How does a small helical protein hold on to a surface that mixes oily side chains with charges of both signs? It has to cover the nonpolar patches while offering partners to the polar groups it takes away from water. That is the problem posed by this site on the Integron Cassette Protein Hfx-Cass5 domain-containing protein, where helices, strands and loops meet.

The target sequence: MLDSFTLTRIGAIMNGYIAQKVPPELRVSVRLTYDISRDELILAEERPSACRYVWDKVNIARFCWSEEGWRVYAPSSEDKSWICVDVIQPSMDFEAQLEQVERDSLGIFWPE

The starting minibinder, 78 residues long: ETRARKNRRLRRLARWAAYALLRQSEGEVEADEFRRLLRALVKKNGFDPAETAEFVEVLVEKEMAFIRRELAERRAAQ

Modelled complex:
Amino acid sequence: MLDSFTLTRIGAIMNGYIAQKVPPELRVSVRLTYDISRDELILAEERPSACRYVWDKVNIARFCWSEEGWRVYAPSSEDKSWICVDVIQPSMDFEAQLEQVERDSLGIFWPE
Amino acid sequence: ETRARKNRRLRRLARWAAYALLRQSEGEVEADEFRRLLRALVKKNGFDPAETAEFVEVLVEKEMAFIRRELAERRAAQ
């Protein structure tokens, strides 16, 4: 379970990451969001649906904290489940895991 | 940074630009309008305009097809 200092630091990392990724002029129409708890962080993208009163939310990555460190999961294209990305080894370094998601070498996190 | 990674970043940026125009538009979106937006974003986001020029044109074609499909769906839902 993550303590409050670590949660605050992870939040700061995520806020900085999000601020760099979506150009300011696009932020009225696309948002990167995250939900963080004591043992996981879920990164998602929000964007307009065909219905102008509804926003679509699409998951990008889930970071799960355990004794082995941060483990990274990608969303399943077929349902709401998560697929463990085995080639990304667990790591105590959250920023390294975020970089793996940003790099997206397998093309499995970011929607096309 | 590899070419493949640069292209994925630019493709993602182009799709975000398409969503921005779809949110703002009440009707048709012209290819020149999208192209101007994408070129401005290329410059502001650390891409080399000369190096990316050909790929930008590929993305304009692809994303305009997406934009037109989304606008058609919007009209059908009204």
């Amino acid at each position: 379970m993550l303590d409050s200092f670590t949660l605050t630091r992870i939040g700061a990392i995520m806020n900085g990451y999000i601020a760099q990724k979506v150009p300011p002029e696009l932020r009225v129409s696309v948002r990167l969001t995250y939900d963080i708890s004591r043992d996981e962080l879920i990164l998602a993208e929000e964007r307009p649906s065909a219905c102008r009163y509804v926003w679509d939310k699409v998951n990008i990555a889930r970071f799960c904290w355990s004794e082995e460190g941060w483990r990274v999961y990608a969303p399943s294209s077929e349902d709401k489940s998560w697929i463990c990305v085995d080639v990304i080894q667990p790591s105590m370094d959250f920023e390294a895991q975020l970089e793996q998601v940003e790099r997206d070498s397998l093309g499995i996190f970011w929607p096309e | 940074e590899t070419r493949a990674r640069k292209n994925r970043r630019l493709r993602r940026l182009a799709r975000w630009a398409a969503y921005a125009l779809l949110r703002q538009s009440e009707g048709e979106v012209e290819a020149d309008e999208f192209r101007r937006l994408l070129r401005a974003l290329v410059k502001k986001n650390g891409f080399d305009p000369a190096e990316t020029a050909e790929f930008v044109e590929v993305l304009v074609e692809k994303e305009m097809a997406f934009i037109r499909r989304e606008l058609a769906e919007r009209r059908a839902a009204q």

All structures and shifts in binding described here are computed, not measured. Each change names a binder residue, and each design is compared with the running best, initially the starting sequence.

## Position 5

What does reversing a charge in the first helix, with p.Arg5Glu, do? Predicted binding is greatly improved. Arg5 forms a salt bridge with target Glu99 but lies against target Arg103, another positive residue. Glutamate gives up that bridge, stays against Arg103 and hydrogen bonds to target Ser105, whose backbone also gains a bond from binder Arg8. Relief of repulsion near Arg103 is a likely contributor. The change is carried forward.

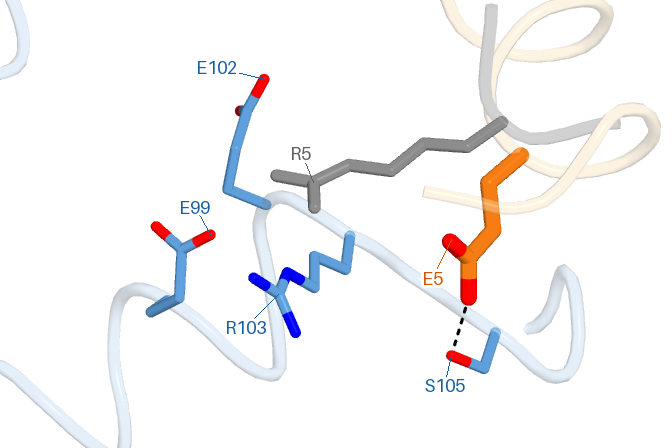
The change p.Arg5Glu, with the old side chain gray, the new one orange, and target Glu99, Glu102, Arg103 and Ser105 blue. The close-ups each come from a single predicted structure, whose polar contacts are dashed; some don't hold up in repeat predictions, and the text doesn't count them.

## Positions 20 and 41

What if one leucine is added and another removed, with p.Ala20Leu and p.Leu41Ser? Predicted binding is essentially unchanged. Leu20 keeps alanine's backbone hydrogen bond to target Ser29 and reaches target Leu26. In the second helix, Leu41 covers target Pro23, Glu25 and Leu26, whereas serine only grazes Glu25. A gain in packing may offset a loss, and neither change is kept.

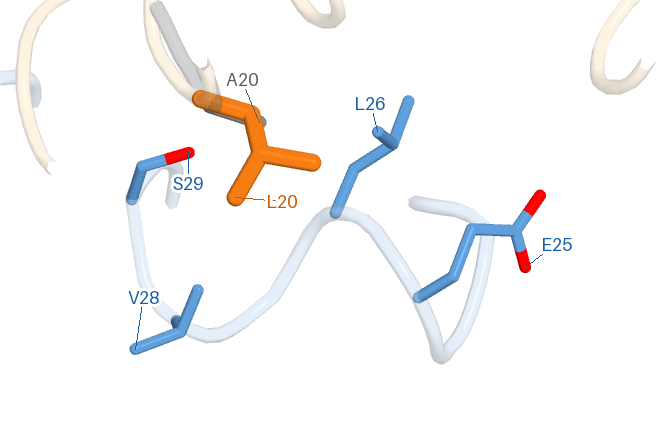
The change p.Ala20Leu beside target Glu25, Leu26, Val28 and Ser29.

## Positions 70 and 77

How does the third helix take p.Glu70Met and p.Ala77Leu? The pair is predicted to strengthen binding. Glu70 hardly reaches target Ala50, and Ala77 has no lasting contact. Methionine now rests on target Ser49 and Ala50, and leucine on Ala50 and Cys51. Nonpolar bulk plausibly suits these small, uncharged loop residues, though the credit cannot be divided. Both changes join the running best.

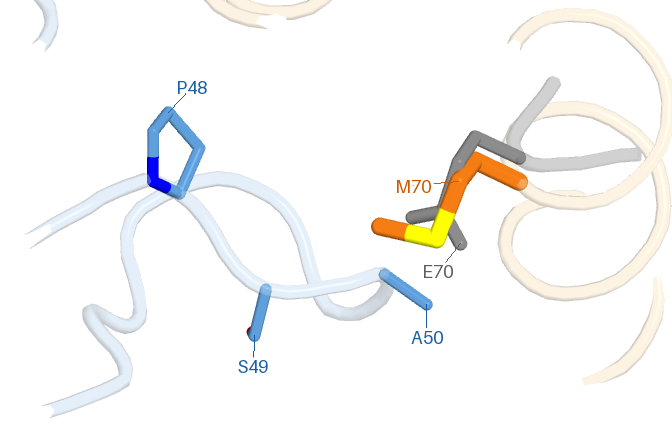
The change p.Glu70Met beside target Pro48, Ser49 and Ala50.

## Position 62

Does the kind of positive side chain matter in p.Lys62Arg? The change is predicted to be harmless, with no clear benefit. Lysine only brushes target Glu112, while arginine forms a salt bridge with it. Pairing charges means stripping some water from both, which may cancel the reward. Lys62 stays.

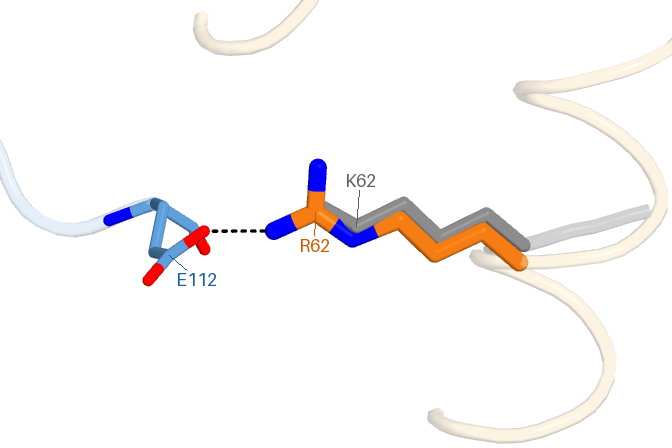
The change p.Lys62Arg beside target Glu112.

## Positions 41 and 74

What comes of two large rings, introduced by p.Leu41Trp and p.Arg74Trp? This design is expected to be a weaker binder. Trp41 retains target Leu26 but loses leucine's contacts with Pro23 and Glu25, and binder Leu13 also leaves target Pro23. Trp74 still lies against target Arg52, without arginine's like charge. A poorer fit around Pro23 may outweigh that relief, but neither change is tested alone, and both are dropped.

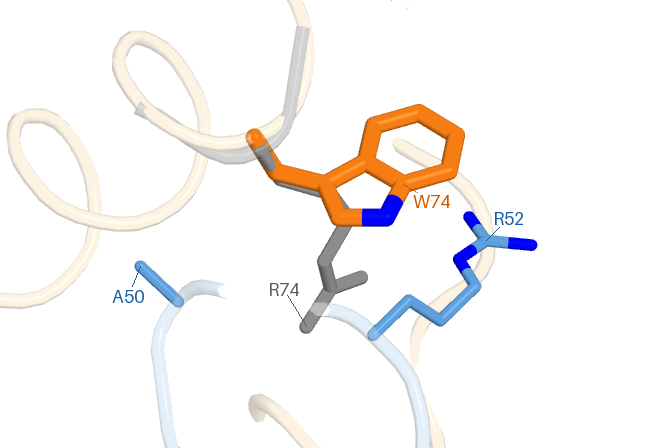
The change p.Arg74Trp beside target Ala50 and Arg52.

## Positions 16 and 20

How does the first helix fare with p.Trp16Arg and p.Ala20Gly? Predicted binding is reduced. Trp16 spreads across target Lys21, Val22, Pro23, Val30 and Glu45, hydrogen bonding to the last. Arginine keeps Val30, forms a salt bridge with Glu45 and bonds to the Lys21 backbone, but leaves Val22 and Pro23. Gly20 preserves the backbone bond to target Ser29. Lost nonpolar coverage, or a helix loosened by glycine, could be responsible. The running best stands.

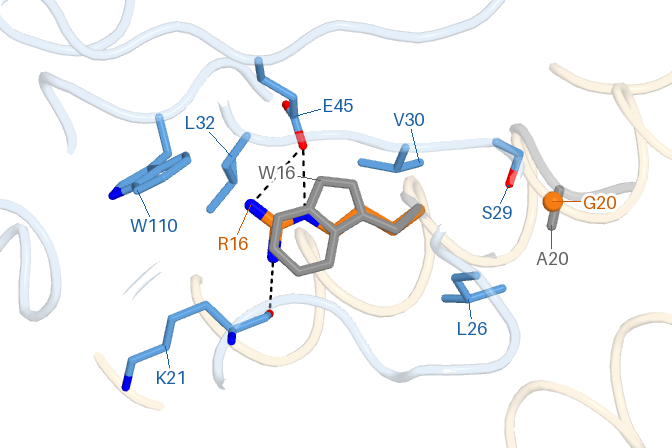
The changes p.Trp16Arg and p.Ala20Gly among target Lys21, Leu26, Ser29, Val30 and Glu45.

## Positions 41 and 77

What follows from p.Leu41Pro with p.Leu77Gly? The combination is computed to be unfavorable. Proline touches the same target residues as Leu41, namely Pro23, Glu25 and Leu26, while glycine gives up the hold of Leu77 on target Ala50 and Cys51. That loss may matter, and both new residues also tend to destabilize helices. The two leucines remain.

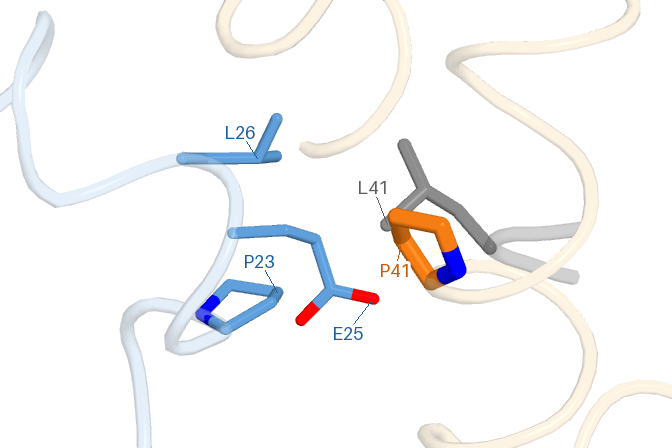
The change p.Leu41Pro beside target Pro23, Glu25 and Leu26.

## Position 16

What happens when an amide replaces a ring, in p.Trp16Gln? Predicted binding is sharply reduced. Glutamine holds only target Val30, losing tryptophan's packing against Lys21, Val22, Pro23 and Glu45, along with the hydrogen bond to Glu45. Because this change comes alone, it points directly to Trp16, whose broad face and ring NH appear to serve the nonpolar and acidic parts of this patch at once. Tryptophan stays.

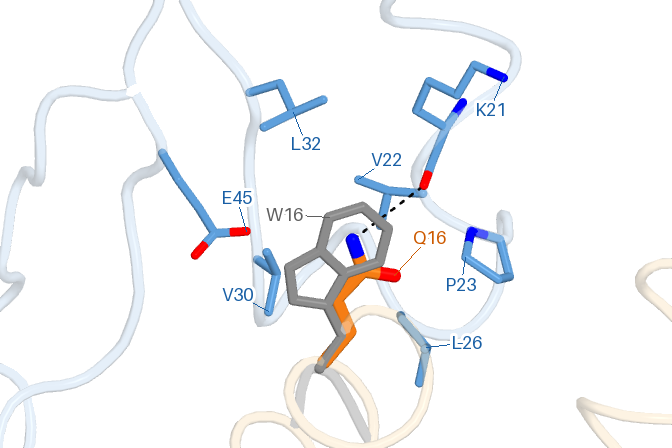
The change p.Trp16Gln among target Lys21, Val22, Pro23, Val30 and Glu45.

## Positions 5 and 41

Where do p.Glu5Ile and p.Leu41Gly lead? Together they are predicted to weaken binding. In the running best, Glu5 makes a salt bridge with target Arg103 and a hydrogen bond to Ser105, whereas isoleucine simply leans on Arg103. Gly41 loses all of leucine's contacts with target Pro23, Glu25 and Leu26. Either loss could contribute, and a new bridge from binder Arg9 to target Glu102 apparently fails to compensate. Neither change is kept.

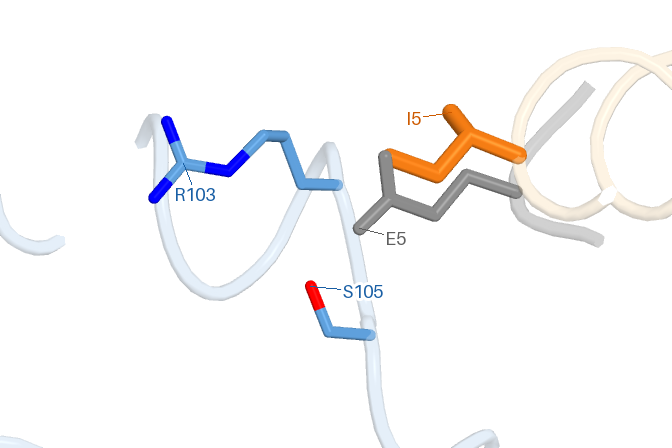
The change p.Glu5Ile beside target Arg103 and Ser105.

## Position 23

What does a short, branched side chain do in p.Arg23Val? The change is computed to be neutral. Arginine hydrogen bonds to the backbone of target Val28 and lies along Ser29 and Trp55. Valine keeps Ser29 and trades the others for target Pro48. The exchange seems roughly even, suggesting that positive charge is dispensable here. The running best is unaltered.

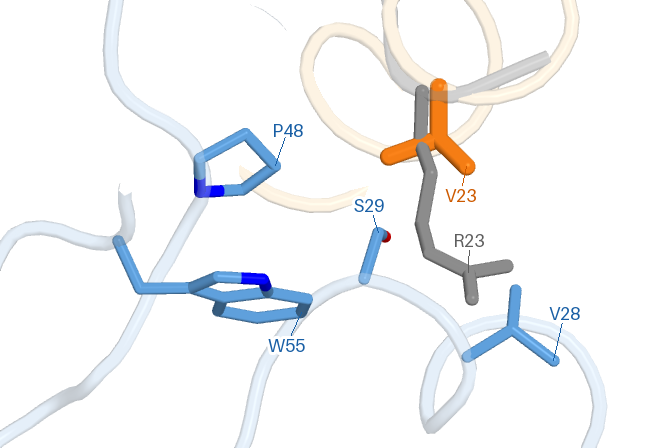
The change p.Arg23Val beside target Val28, Ser29, Pro48 and Trp55.

## Positions 5 and 16

What should we expect from p.Glu5Asn with p.Trp16Glu? The pair is predicted to be very harmful. No reliable bound arrangement emerges, so the new contacts cannot be described. Asparagine cannot reproduce the salt bridge from Glu5 to target Arg103, and Glu16 would put an acid where tryptophan meets target Glu45. Losing the ring is a reasonable suspect, given p.Trp16Gln. Both changes are set aside.

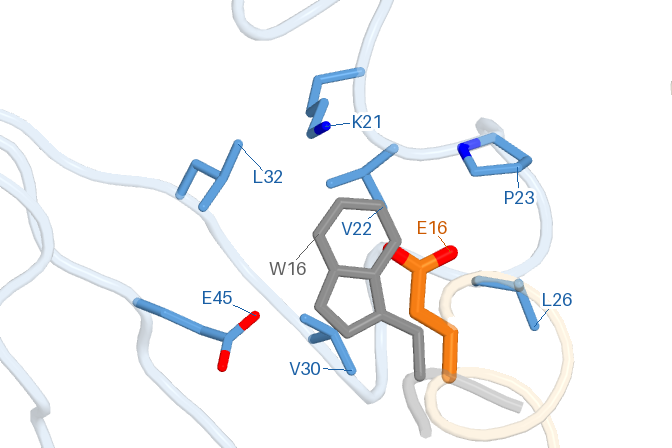
The change p.Trp16Glu, shown with target Lys21, Val22, Pro23, Val30 and Glu45.

## Positions 12 and 45

How do two nonpolar replacements, p.Arg12Ala and p.Asn45Ile, turn out? This design is expected to be a much weaker binder. Arg12 pairs with target Glu102 and rests against Trp110, and alanine reaches neither. In a binder loop, position 45 only skims target Pro23 before and after. The missing arginine is therefore the likelier cause, although it is not isolated. The running best stands.

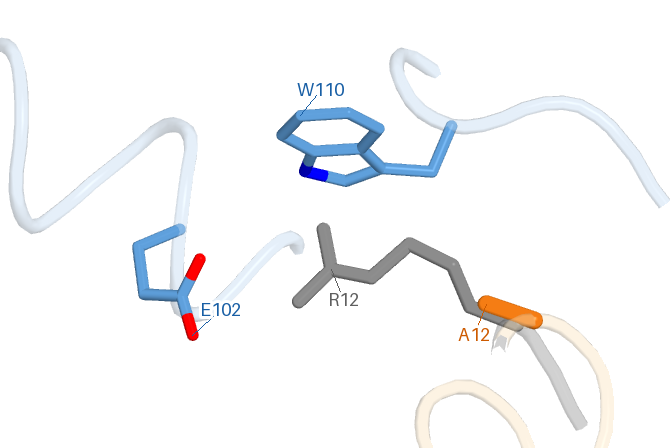
The change p.Arg12Ala beside target Glu102 and Trp110.

## Positions 11 and 26

Do p.Arg11Lys and p.Glu26His shift the balance? Predicted binding is about the same. Arginine and lysine at position 11 both scarcely meet target Glu112. Binder Glu26 has only a faint contact with target Arg52 at this stage, and histidine has no steady partner. There seems little to gain or lose, and neither change is adopted.

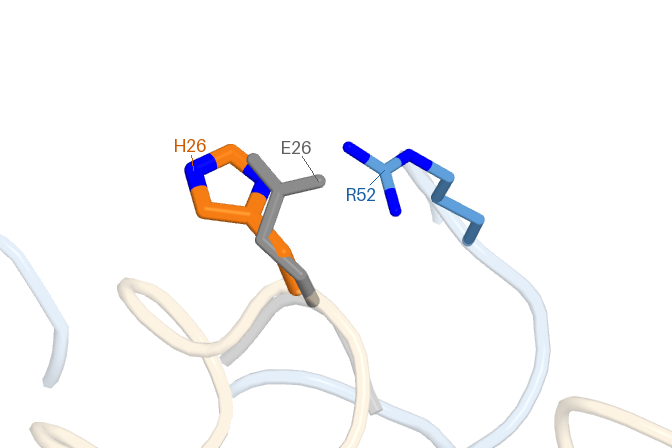
The change p.Glu26His, shown with target Arg52.

## Positions 20 and 23

What about a ring and an acid, p.Ala20Phe and p.Arg23Asp? The pair is predicted to be helpful. Position 20 loses its backbone bond to target Ser29, but phenylalanine covers target Leu26, Val28 and Ser29. Asp23 gives up arginine's contacts with target Val28 and Trp55, hydrogen bonds to Ser29 and touches Pro48. Binder Tyr19 also gains a bond to target Arg47. The changes may be complementary, one adding packing and the other a partner for Ser29. Both are carried forward.

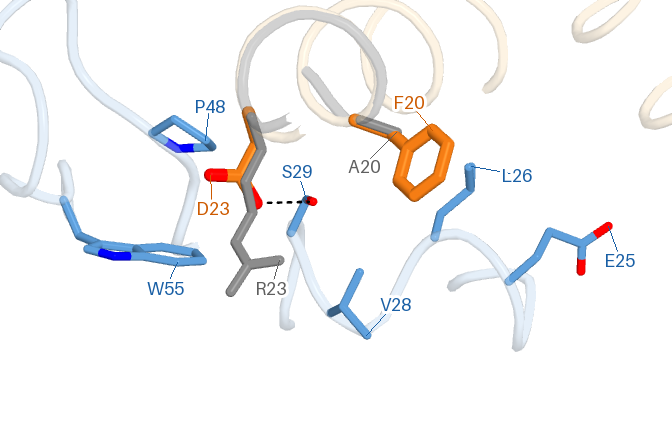
The changes p.Ala20Phe and p.Arg23Asp among target Leu26, Val28, Ser29, Pro48 and Trp55.

## Positions 5 and 19

What is the effect of two smaller side chains, from p.Glu5Ser and p.Tyr19Leu? Together they are predicted to be harmless, but no better. Serine loses glutamate's bonds to target Arg103 and Ser105. Leucine loses tyrosine's hydrogen bond to target Arg47, yet stays against Arg47 and Pro48 and adds Val30. The added packing may compensate, or avoiding arginine at position 5 may matter more than glutamate's bonds. Glu5 and Tyr19 remain.

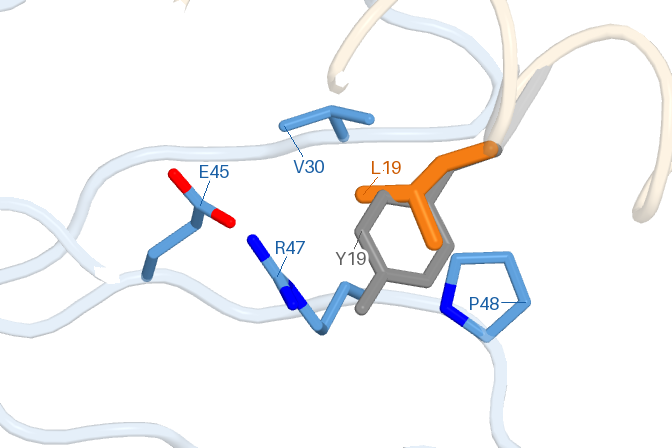
The change p.Tyr19Leu beside target Val30, Glu45, Arg47 and Pro48.

## Positions 15 and 41

How does p.Arg15Glu do alongside p.Leu41Met? The result is computed to be unfavorable. Methionine preserves leucine's contacts with target Pro23, Glu25 and Leu26. Arg15 donates a hydrogen bond to the backbone of target Glu112, whereas glutamate sits against that acidic residue without the bond. This makes position 15 the more plausible cause, though methionine may share the blame. Both changes are dropped.

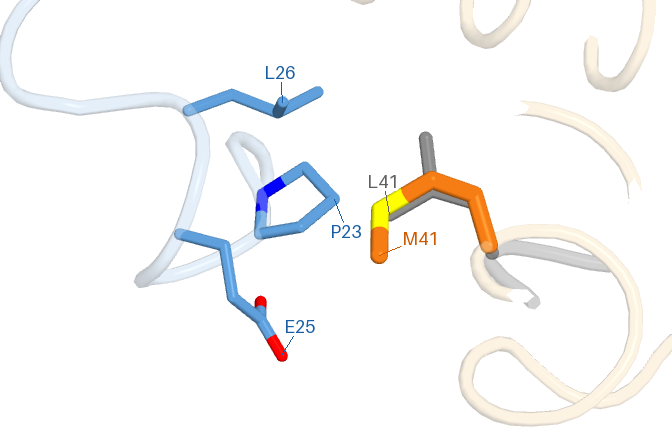
The change p.Leu41Met beside target Pro23, Glu25 and Leu26.

## Position 26

What does a ring do in the binder's loop, with p.Glu26Tyr? Predicted binding is effectively unchanged. In the running best, Glu26 forms a salt bridge with target Arg52, which tyrosine merely grazes. That bridge comes and goes between designs, so it probably contributes little. Glutamate stays.

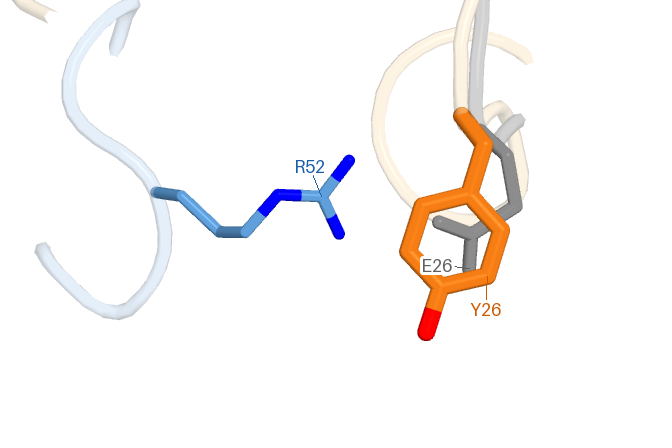
The change p.Glu26Tyr beside target Arg52.

## What the target wants

The best design overall carries p.Arg5Glu, p.Ala20Phe, p.Arg23Asp, p.Glu70Met and p.Ala77Leu. It is expected to be a far stronger binder than the start, and its interface is modelled with confidence.

Its sequence: ETRAEKNRRLRRLARWAAYFLLDQSEGEVEADEFRRLLRALVKKNGFDPAETAEFVEVLVEKEMAFIRRMLAERRALQ

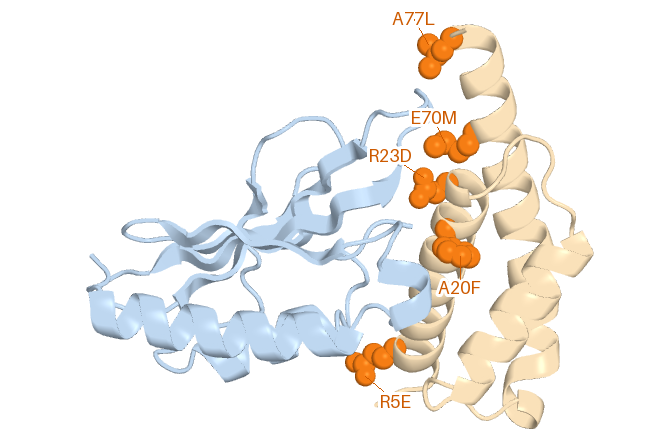
The whole final complex, with the target pale blue, the binder pale orange and side chains that differ from the start as orange spheres.

So what do the predictions favor? They centre on the binder's first helix, above all tryptophan at 16, which spans the target patch around Pro23 and Val30 and bonds to Glu45. Paired changes suggest keeping arginine at 12, for target Glu102 and Trp110, and at 15, for target Glu112. At position 5, beside target Arg103, glutamate is strongly preferred to arginine, though serine is tolerated together with Leu19.

Around that core, the predictions favor binder Phe20 with Asp23 near target Ser29, leucine at 41 over target Pro23 and Leu26, and the nonpolar pair Met70 and Leu77 along the target loop from Ser49 to Cys51. They give little reward for salt bridges from binder positions 26 and 62. They argue against polar replacements for Trp16 and, less directly, against an acid at 15, tryptophan at 41, and glycine or proline in the contacting helices.